Biochemist: An asparagine in a target loop stands out at this site, ringed by binder side chains. The target is a thioredoxin family protein from Flavobacterium, and its partner is a 78-residue minibinder.

Target: MKQLKTFFFIVITMSLCSASSISGGNDELVIVKKAKDTNKYIAVYFSGSDWCSICHVFKKEFVEQKEIATILGTDYVYYNADFPQRKKLAKEIAITNDAIAEKLNPNGIFPLLVIADENLNVRKIITKVMGYDKGLLALKASVKK

Starting binder: DALLRRLKWASIDATGPDGGENLEKAVAREKGNPPHIRRVLRRLIRSARRQLRRTDDPDVREVYRNVIRIYRRVLRRL

Predicted structure:
Amino acid sequence: MKQLKTFFFIVITMSLCSASSISGGNDELVIVKKAKDTNKYIAVYFSGSDWCSICHVFKKEFVEQKEIATILGTDYVYYNADFPQRKKLAKEIAITNDAIAEKLNPNGIFPLLVIADENLNVRKIITKVMGYDKGLLALKASVKK
Amino acid sequence: DALLRRLKWASIDATGPDGGENLEKAVAREKGNPPHIRRVLRRLIRSARRQLRRTDDPDVREVYRNVIRIYRRVLRRL
């Protein structure tokens, strides 16, 4: 009497084959993967955005200056590793910043601009004490060839 | 070592010889364990000396000399 139509199970979930491209394991930082993919060194600025007044001065006098910002944005993988004391970072950002600083700023110096290769080996350190002209020359000279 | 981590990330203003206020505050919060604090500060001094040996830039060297001076001052006051 009633035609029992076999329900055609549309198991569409099976069409998710199969380019299991695993780029960057769970331990690989995003900045490290980006450095490898773009063939650039990493430039990390260590700041204390809500407590470090001299970091604010360095940011204005160097990091945000037009020529410097252009080089950081185009010739490097740039990352600002911030270490606030009042505001709360998202947990994964805080963990990421701690991991980066373990390798690149083991003494917790603020402000500091560190040039690293794709393996997080330090290649150059740029400080506020160097001044603009020395810092610019160091930044240009450290670009990956 | 949790104390190493807390003192390492206590921020140091290394642009002048009188920096280290945040490190002093962090040490003051650590109750009643001077021998452990001394061991951690000595480890941080060794770390800064390694960084000092890895550079010939006099401006960068001055930063690490100031960092070492700050750690030694805190050690003396324990």
């Amino acid at each position: 009497m009633k035609q029992l139509k076999t329900f055609f199970f549309i198991v569409i979930t099976m069409s998710l084959c199969s380019a299991s491209s695993i780029s960057g394991g769970n331990d690989e930082l995003v900045i490290v993967k980006k450095a490898k993919d773009t063939n650039k060194y990493i430039a990390v600025y260590f700041s204390g955005s809500d407590w470090c007044s001299i970091c604010h001065v360095f940011k204005k006098e160097f990091v945000e200056q037009k020529e410097i910002a252009t080089i950081l944005g185009t010739d490097y993988v740039y990352y600002n590793a911030d270490f606030p004391q009042r505001k709360k970072l998202a947990k994964e950002i805080a963990i990421t910043n701690d991991a980066i600083a373990e390798k690149l700023n083991p003494n917790g110096i603020f402000p500091l601009l560190v040039i690293a290769d794709e393996n997080l080996n330090v290649r150059k350190i740029i400080t506020k004490v160097m001044g603009y002209d020395k810092g610019l020359l160091a930044l240009k000279a450290s670009v990956k060839k | 070592d949790a104390l190493l981590r807390r003192l390492k990330w206590a921020s140091i203003d290394a642009t002048g010889p009188d920096g280290g206020e945040n490190l002093e505050k962090a040490v003051a919060r650590e109750k009643g364990n001077p021998p452990h604090i001394r061991r951690v500060l000595r480890r941080l001094i060794r770390s800064a000396r390694r960084q000092l040996r890895r550079t010939d830039d006099p401006d960068v060297r001055e930063v690490y000399r100031n960092v070492i001076r700050i750690y030694r001052r805190v050690l003396r006051r324990l």

How do they meet?

Structural biologist: The structures are computed, so every effect on binding is a prediction rather than a measurement. That asparagine, Asn107, hydrogen-bonds to the binder's Ser47, Tyr71 and Leu44 backbone. Binder Ile12 pairs backbones with target Gly108 and Phe110, while helix 4 covers target Ile109 and Ile125. Each mutant is made from, and compared with, the best design so far: the template.

Biochemist: What does A48S do in helix 3?

Structural biologist: It underperforms in silico. Ala48 only grazes target Asn107, whereas serine hydrogen-bonds to it. The bond may not repay the cost of fitting a hydroxyl into a tight space.

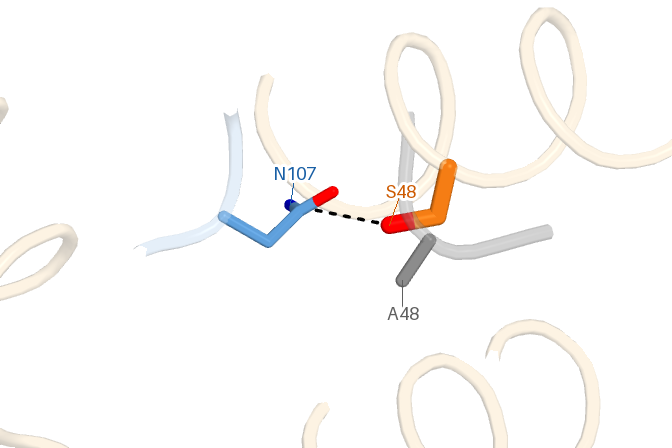
A48S beside target Asn107, with the old side chain gray, the new one orange and target residues blue. Dashes in these pictures mark polar contacts in a single prediction; some don't hold up in repeat predictions, and the text doesn't count them.

Biochemist: And Y64N, in helix 4?

Structural biologist: Predicted affinity hardly changes. The tyrosine's packing against target Ile109 gives way to a faint contact with Asn107, so the ring seems dispensable here. The template stays.

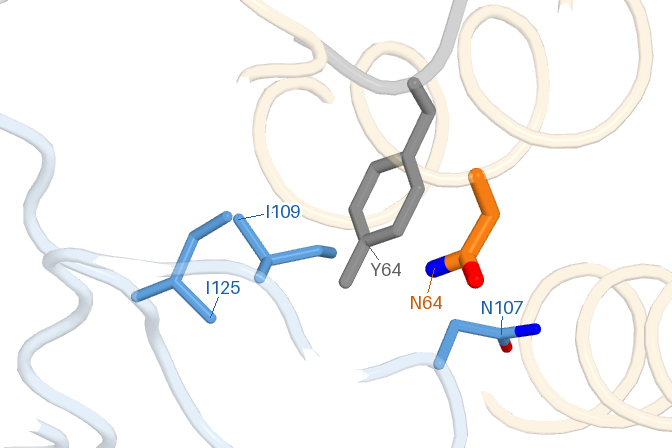
Y64N with target Asn107, Ile109 and Ile125.

Biochemist: What about W9N, L44V and V63N together?

Structural biologist: Predicted affinity decreases sharply, and the mutant has no reliable placement. In the template, Trp9 in helix 1 lies against target Ala101, Glu102 and Gly108, and Val63 against Ile109 and Thr127. Asparagines could forfeit that packing, but no single substitution can be blamed.

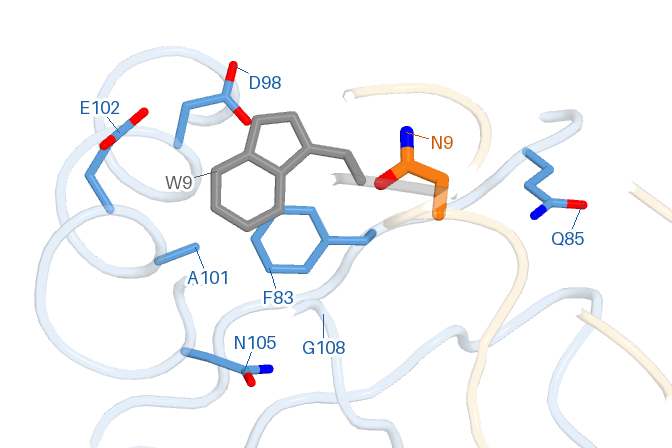
W9N with nearby target residues, including Ala101, Glu102 and Gly108.

Biochemist: How do S11L, S47T and A48N fare?

Structural biologist: The mutant underperforms in silico. Loop residue 11 keeps target Trp51 but trades Phe110 for Gln85. Asn48 bonds to target Asn107, yet Thr47 has no lasting contact, and Leu44 and Tyr71 each lose a bond to Asn107. Disturbing that network may be the cost.

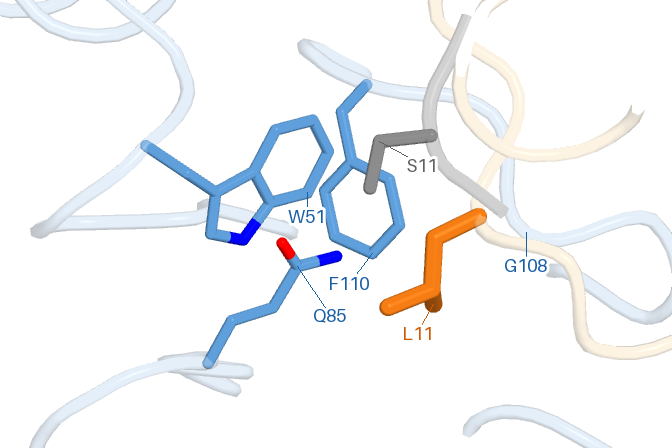
S11L with target Trp51, Gln85, Gly108 and Phe110.

Biochemist: Q51S, further along helix 3?

Structural biologist: It performs much like the template in silico. Serine turns a glancing contact with target Asn107 into a hydrogen bond, but binder Tyr71 loses one there, perhaps cancelling the gain.

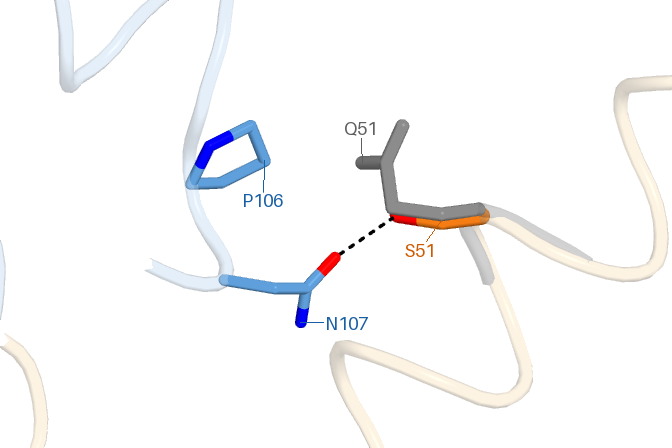
Q51S near target Pro106 and Asn107, with the old binder superposed on the new pose.

Biochemist: Suppose K8Y, D13L and A48S are combined.

Structural biologist: That underperforms badly in silico, with no dependable pose. Tyrosine cannot reproduce Lys8's salt bridge to target Glu102, while Asp13 has only marginal contacts to lose. A48S is unfavorable alone, but its share here is unclear.

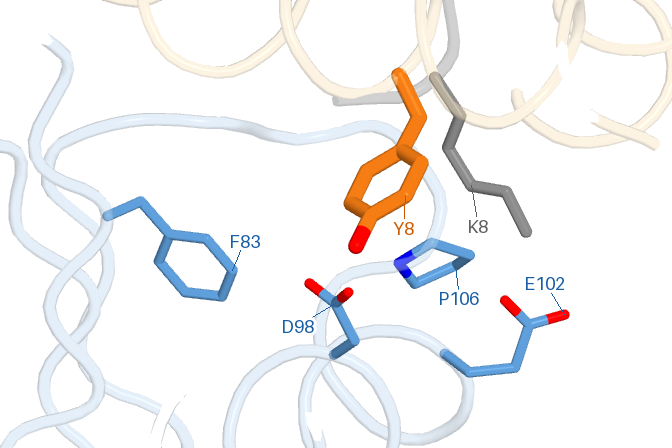
K8Y overlaid on the earlier pose, with target Phe83, Asp98, Glu102 and Pro106.

Biochemist: What happens with D59V in helix 4?

Structural biologist: Predicted affinity holds about level. Valine gives up the salt bridge to target Lys134, keeps Met130 and adds Val129. Nonpolar packing plausibly compensates for the charge pair.

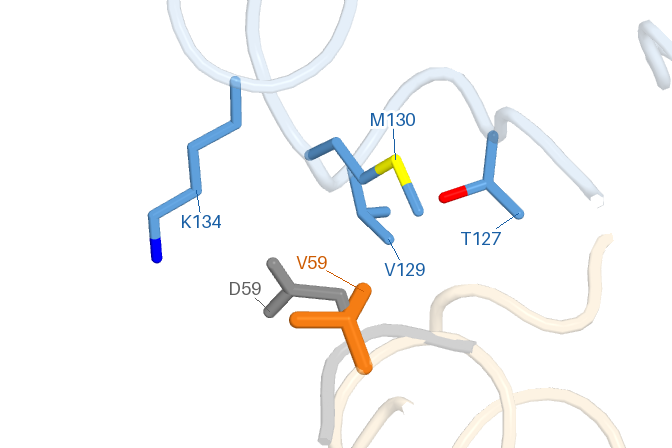
D59V with target Thr127, Val129, Met130 and Lys134.

Biochemist: And L44M in helix 3?

Structural biologist: There is little difference in silico. Leucine's backbone bond to target Asn107 disappears, and methionine merely brushes that residue, suggesting that this bond alone is expendable.

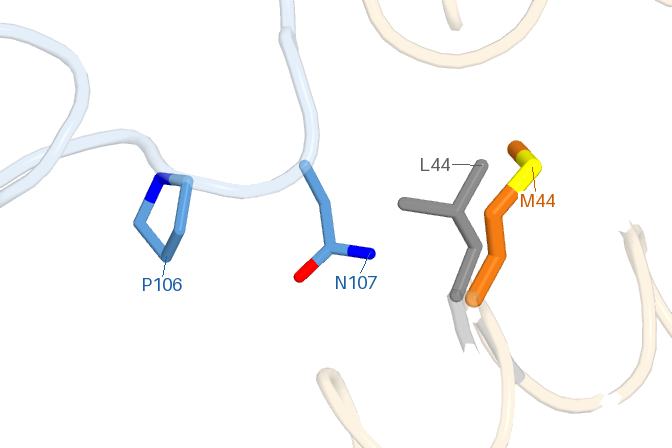
L44M beside target Pro106 and Asn107.

Biochemist: What about S47H?

Structural biologist: Predicted affinity is essentially unchanged. Histidine rests on target Pro106 instead of bonding to Asn107, while the binder's Ala48 backbone picks up a bond to Asn107. It looks like an even trade, and the starting design remains the template.

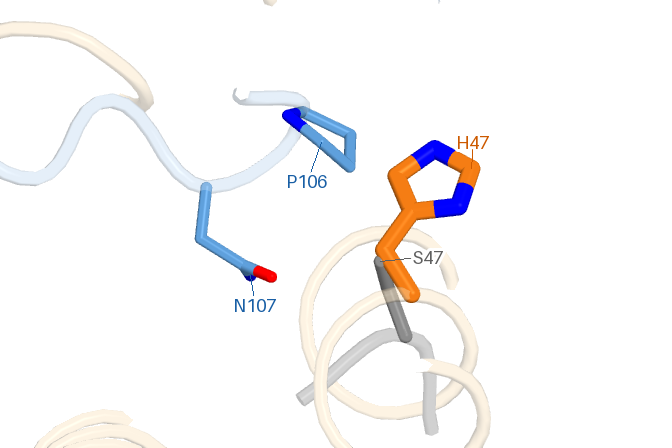
S47H beside target Pro106 and Asn107.

Biochemist: D13G, in the loop after helix 1?

Structural biologist: It outperforms the template in silico and replaces it. Aspartate skims target Ile54 and Phe110, glycine only Phe110. Elsewhere, the Ala48 backbone bonds to target Asn107, and Asp57 switches from target Lys124 to Lys134. The local contacts explain little, though glycine may let the loop relax.

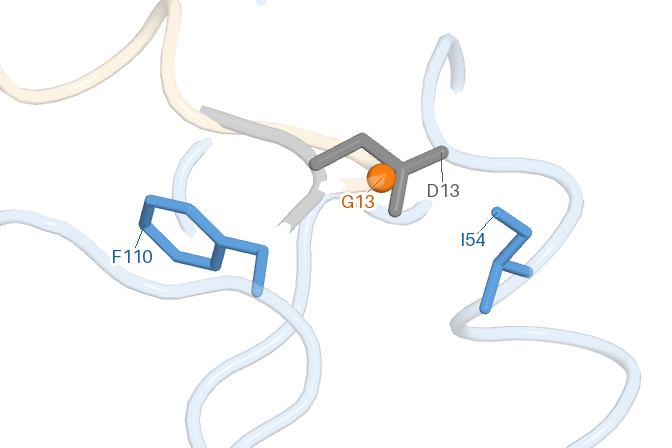
D13G with target Ile54 and Phe110.

Biochemist: What do R54K, D59L and Y71D do on that background?

Structural biologist: Predicted affinity decreases steeply, and no trustworthy pose emerges. Arg54 scarcely reaches target Val122, but Asp59 pairs with target Lys134, and Tyr71 bonds to Asn107. Since position 59 tolerates valine, I suspect the short, charged Asp71, although nothing isolates it.

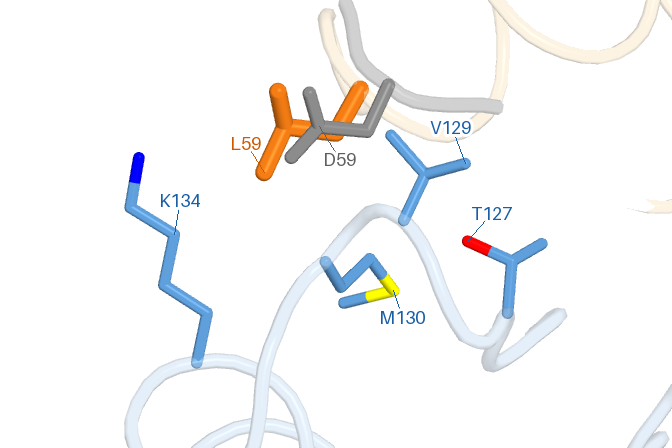
D59L with target Thr127, Val129, Met130 and Lys134.

Biochemist: And D57L, in the loop before helix 4?

Structural biologist: This one underperforms in silico. Leucine lies against target Arg123 in place of the salt bridge to Lys134. The binder shifts, and its Val63 leaves target Ile109. An acid here may help position helix 4 by pairing with nearby target lysines.

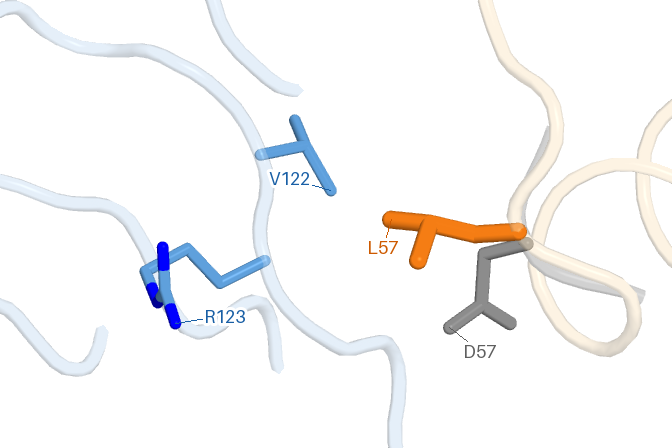
D57L near target Val122 and Arg123, with the old binder superposed on the new pose.

Biochemist: What does S47T do by itself?

Structural biologist: Predicted affinity increases, so Thr47 joins Gly13 in the template. Serine's hydrogen bond to target Asn107 is replaced by packing against Pro106 and Asn107, probably helped by the added methyl group. The earlier mutant containing S47T is thus a poor guide to this substitution alone.

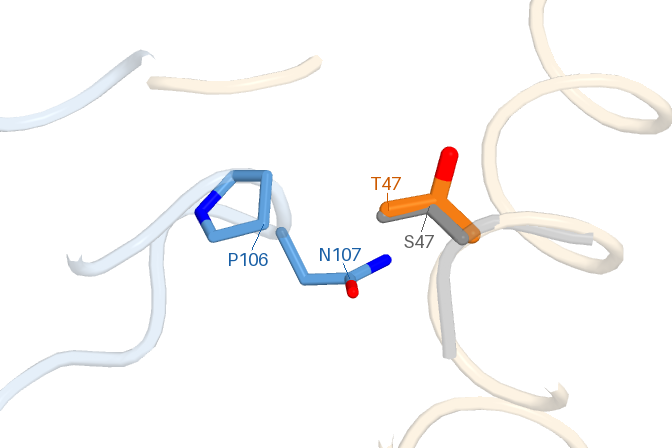
S47T beside target Pro106 and Asn107.

Biochemist: And A48I, next door?

Structural biologist: It underperforms by a wide margin in silico. Isoleucine presses against target Asn107, and alanine's backbone bond to it is lost. The branched side chain probably holds the helix away from the loop.

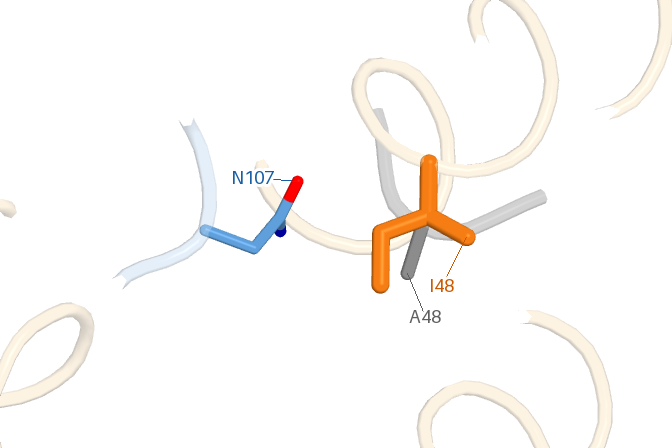
A48I beside target Asn107.

Biochemist: How about K8Q and W9D with the reversion G13D?

Structural biologist: They roughly match the template in silico and are not kept. In a shifted pose, Gln8 bonds to the target's Pro106 backbone instead of pairing with Glu102. Asp9 exchanges tryptophan's packing for a backbone bond to target Gln85, and Asp13 meets target Ile54. Gains and losses may offset each other.

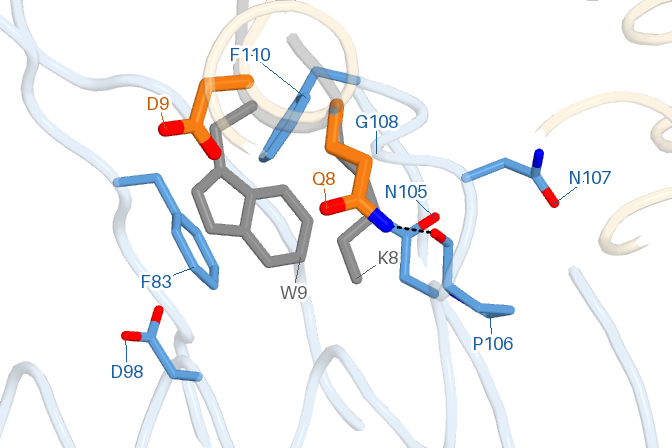
W9D and K8Q with target residues including Phe83, Pro106, Asn107 and Phe110.

Biochemist: And W9D with D59S and V67A?

Structural biologist: Predicted affinity increases, and all three enter the template. The pose moves, with residue 9 leaving target Phe83, Ala101, Gly108 and Phe110 for the backbone bond to Gln85. Residue 59 leaves target Val129, Met130 and Lys134 to rest on Lys124 and bond to the Ile125 backbone, which suits a small hydroxyl. Ala67 retains little of valine's contact with target Ile109. The new seating may explain the gain, but credit belongs to the combination.

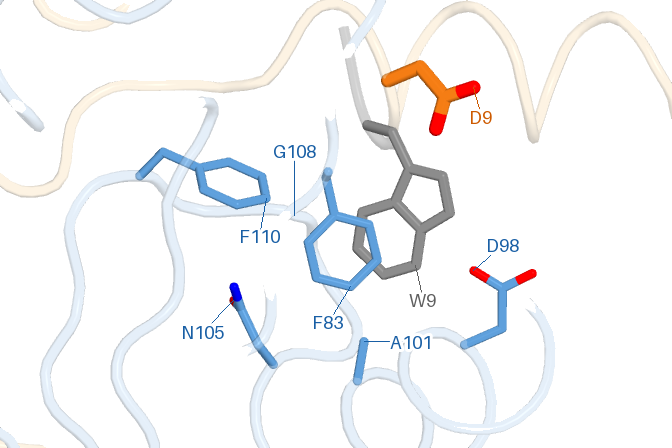
W9D with target residues including Phe83, Ala101, Gly108 and Phe110.

Biochemist: What does V60E do in helix 4?

Structural biologist: Predicted affinity decreases. Valine nestles against target Val122, Lys124 and Ile125. Glutamate adds a salt bridge to Lys124 but loses Val122, and as the binder shifts, its Ile12 stops packing against target Ile109. This patch seems to prefer a compact nonpolar group.

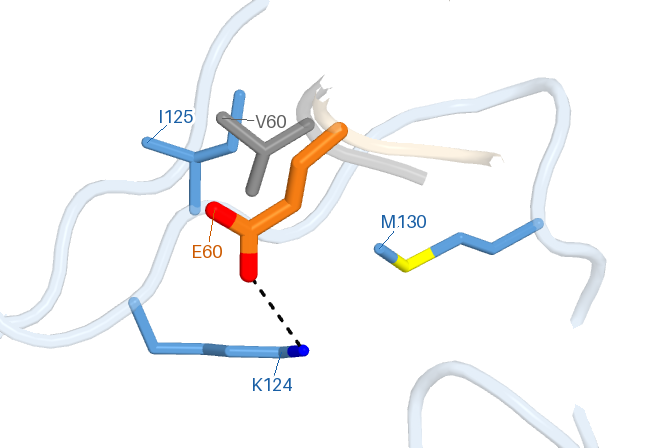
V60E near target Lys124, Ile125 and Met130, with the old binder superposed on the new pose.

Biochemist: And A48R?

Structural biologist: It underperforms severely in silico and cannot be placed with confidence. Alanine's backbone bonds to target Asn107, and arginine presumably cannot fit so close. That agrees with serine and isoleucine, both larger than alanine and both unfavorable.

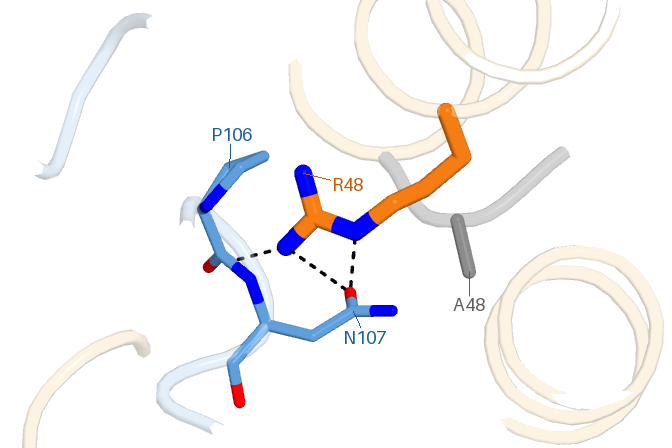
A48R beside target Pro106 and Asn107.

Biochemist: Which design comes out best overall?

Structural biologist: The one carrying W9D, D13G, S47T, D59S and V67A. It far outperforms the start in silico, with a confidently predicted interface.

Its sequence: DALLRRLKDASIGATGPDGGENLEKAVAREKGNPPHIRRVLRRLIRTARRQLRRTDDPSVREVYRNAIRIYRRVLRRL

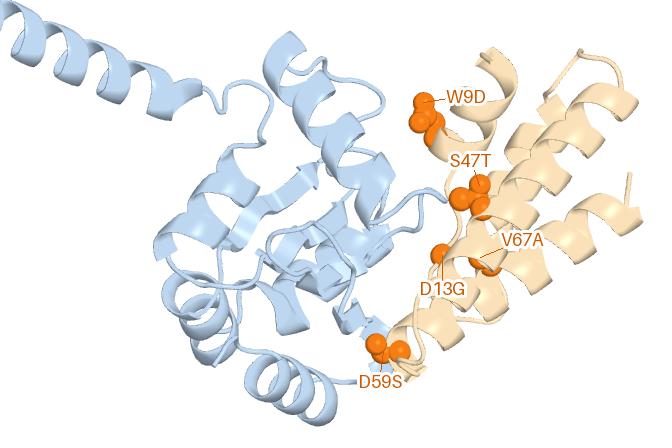
The final complex, with the target pale blue, the binder pale orange and side chains that differ from the start as orange spheres.

Biochemist: So what does this target want from a binder?

Structural biologist: The predictions favor a close fit around its loop from Pro106 to Phe110. On the binder, that means a small alanine at 48, threonine at 47 for packing, backbone pairing through Ile12, and probably tyrosine at 71 to reach target Asn107. Nonpolar Val60 and Val63 cover the patch around target Ile125, while an acid at 57 pairs with a target lysine. Gly13 is favored in the binder loop, and Asp9, Ser59 and Ala67 are favored as a set. Positions 44, 51 and 64 each tolerate a replacement.

The predictions argue against enlarging residue 48, replacing the acid at 57 with leucine, or putting glutamate at 60. An added hydrogen bond or salt bridge seems to offer little when it disturbs the surrounding fit.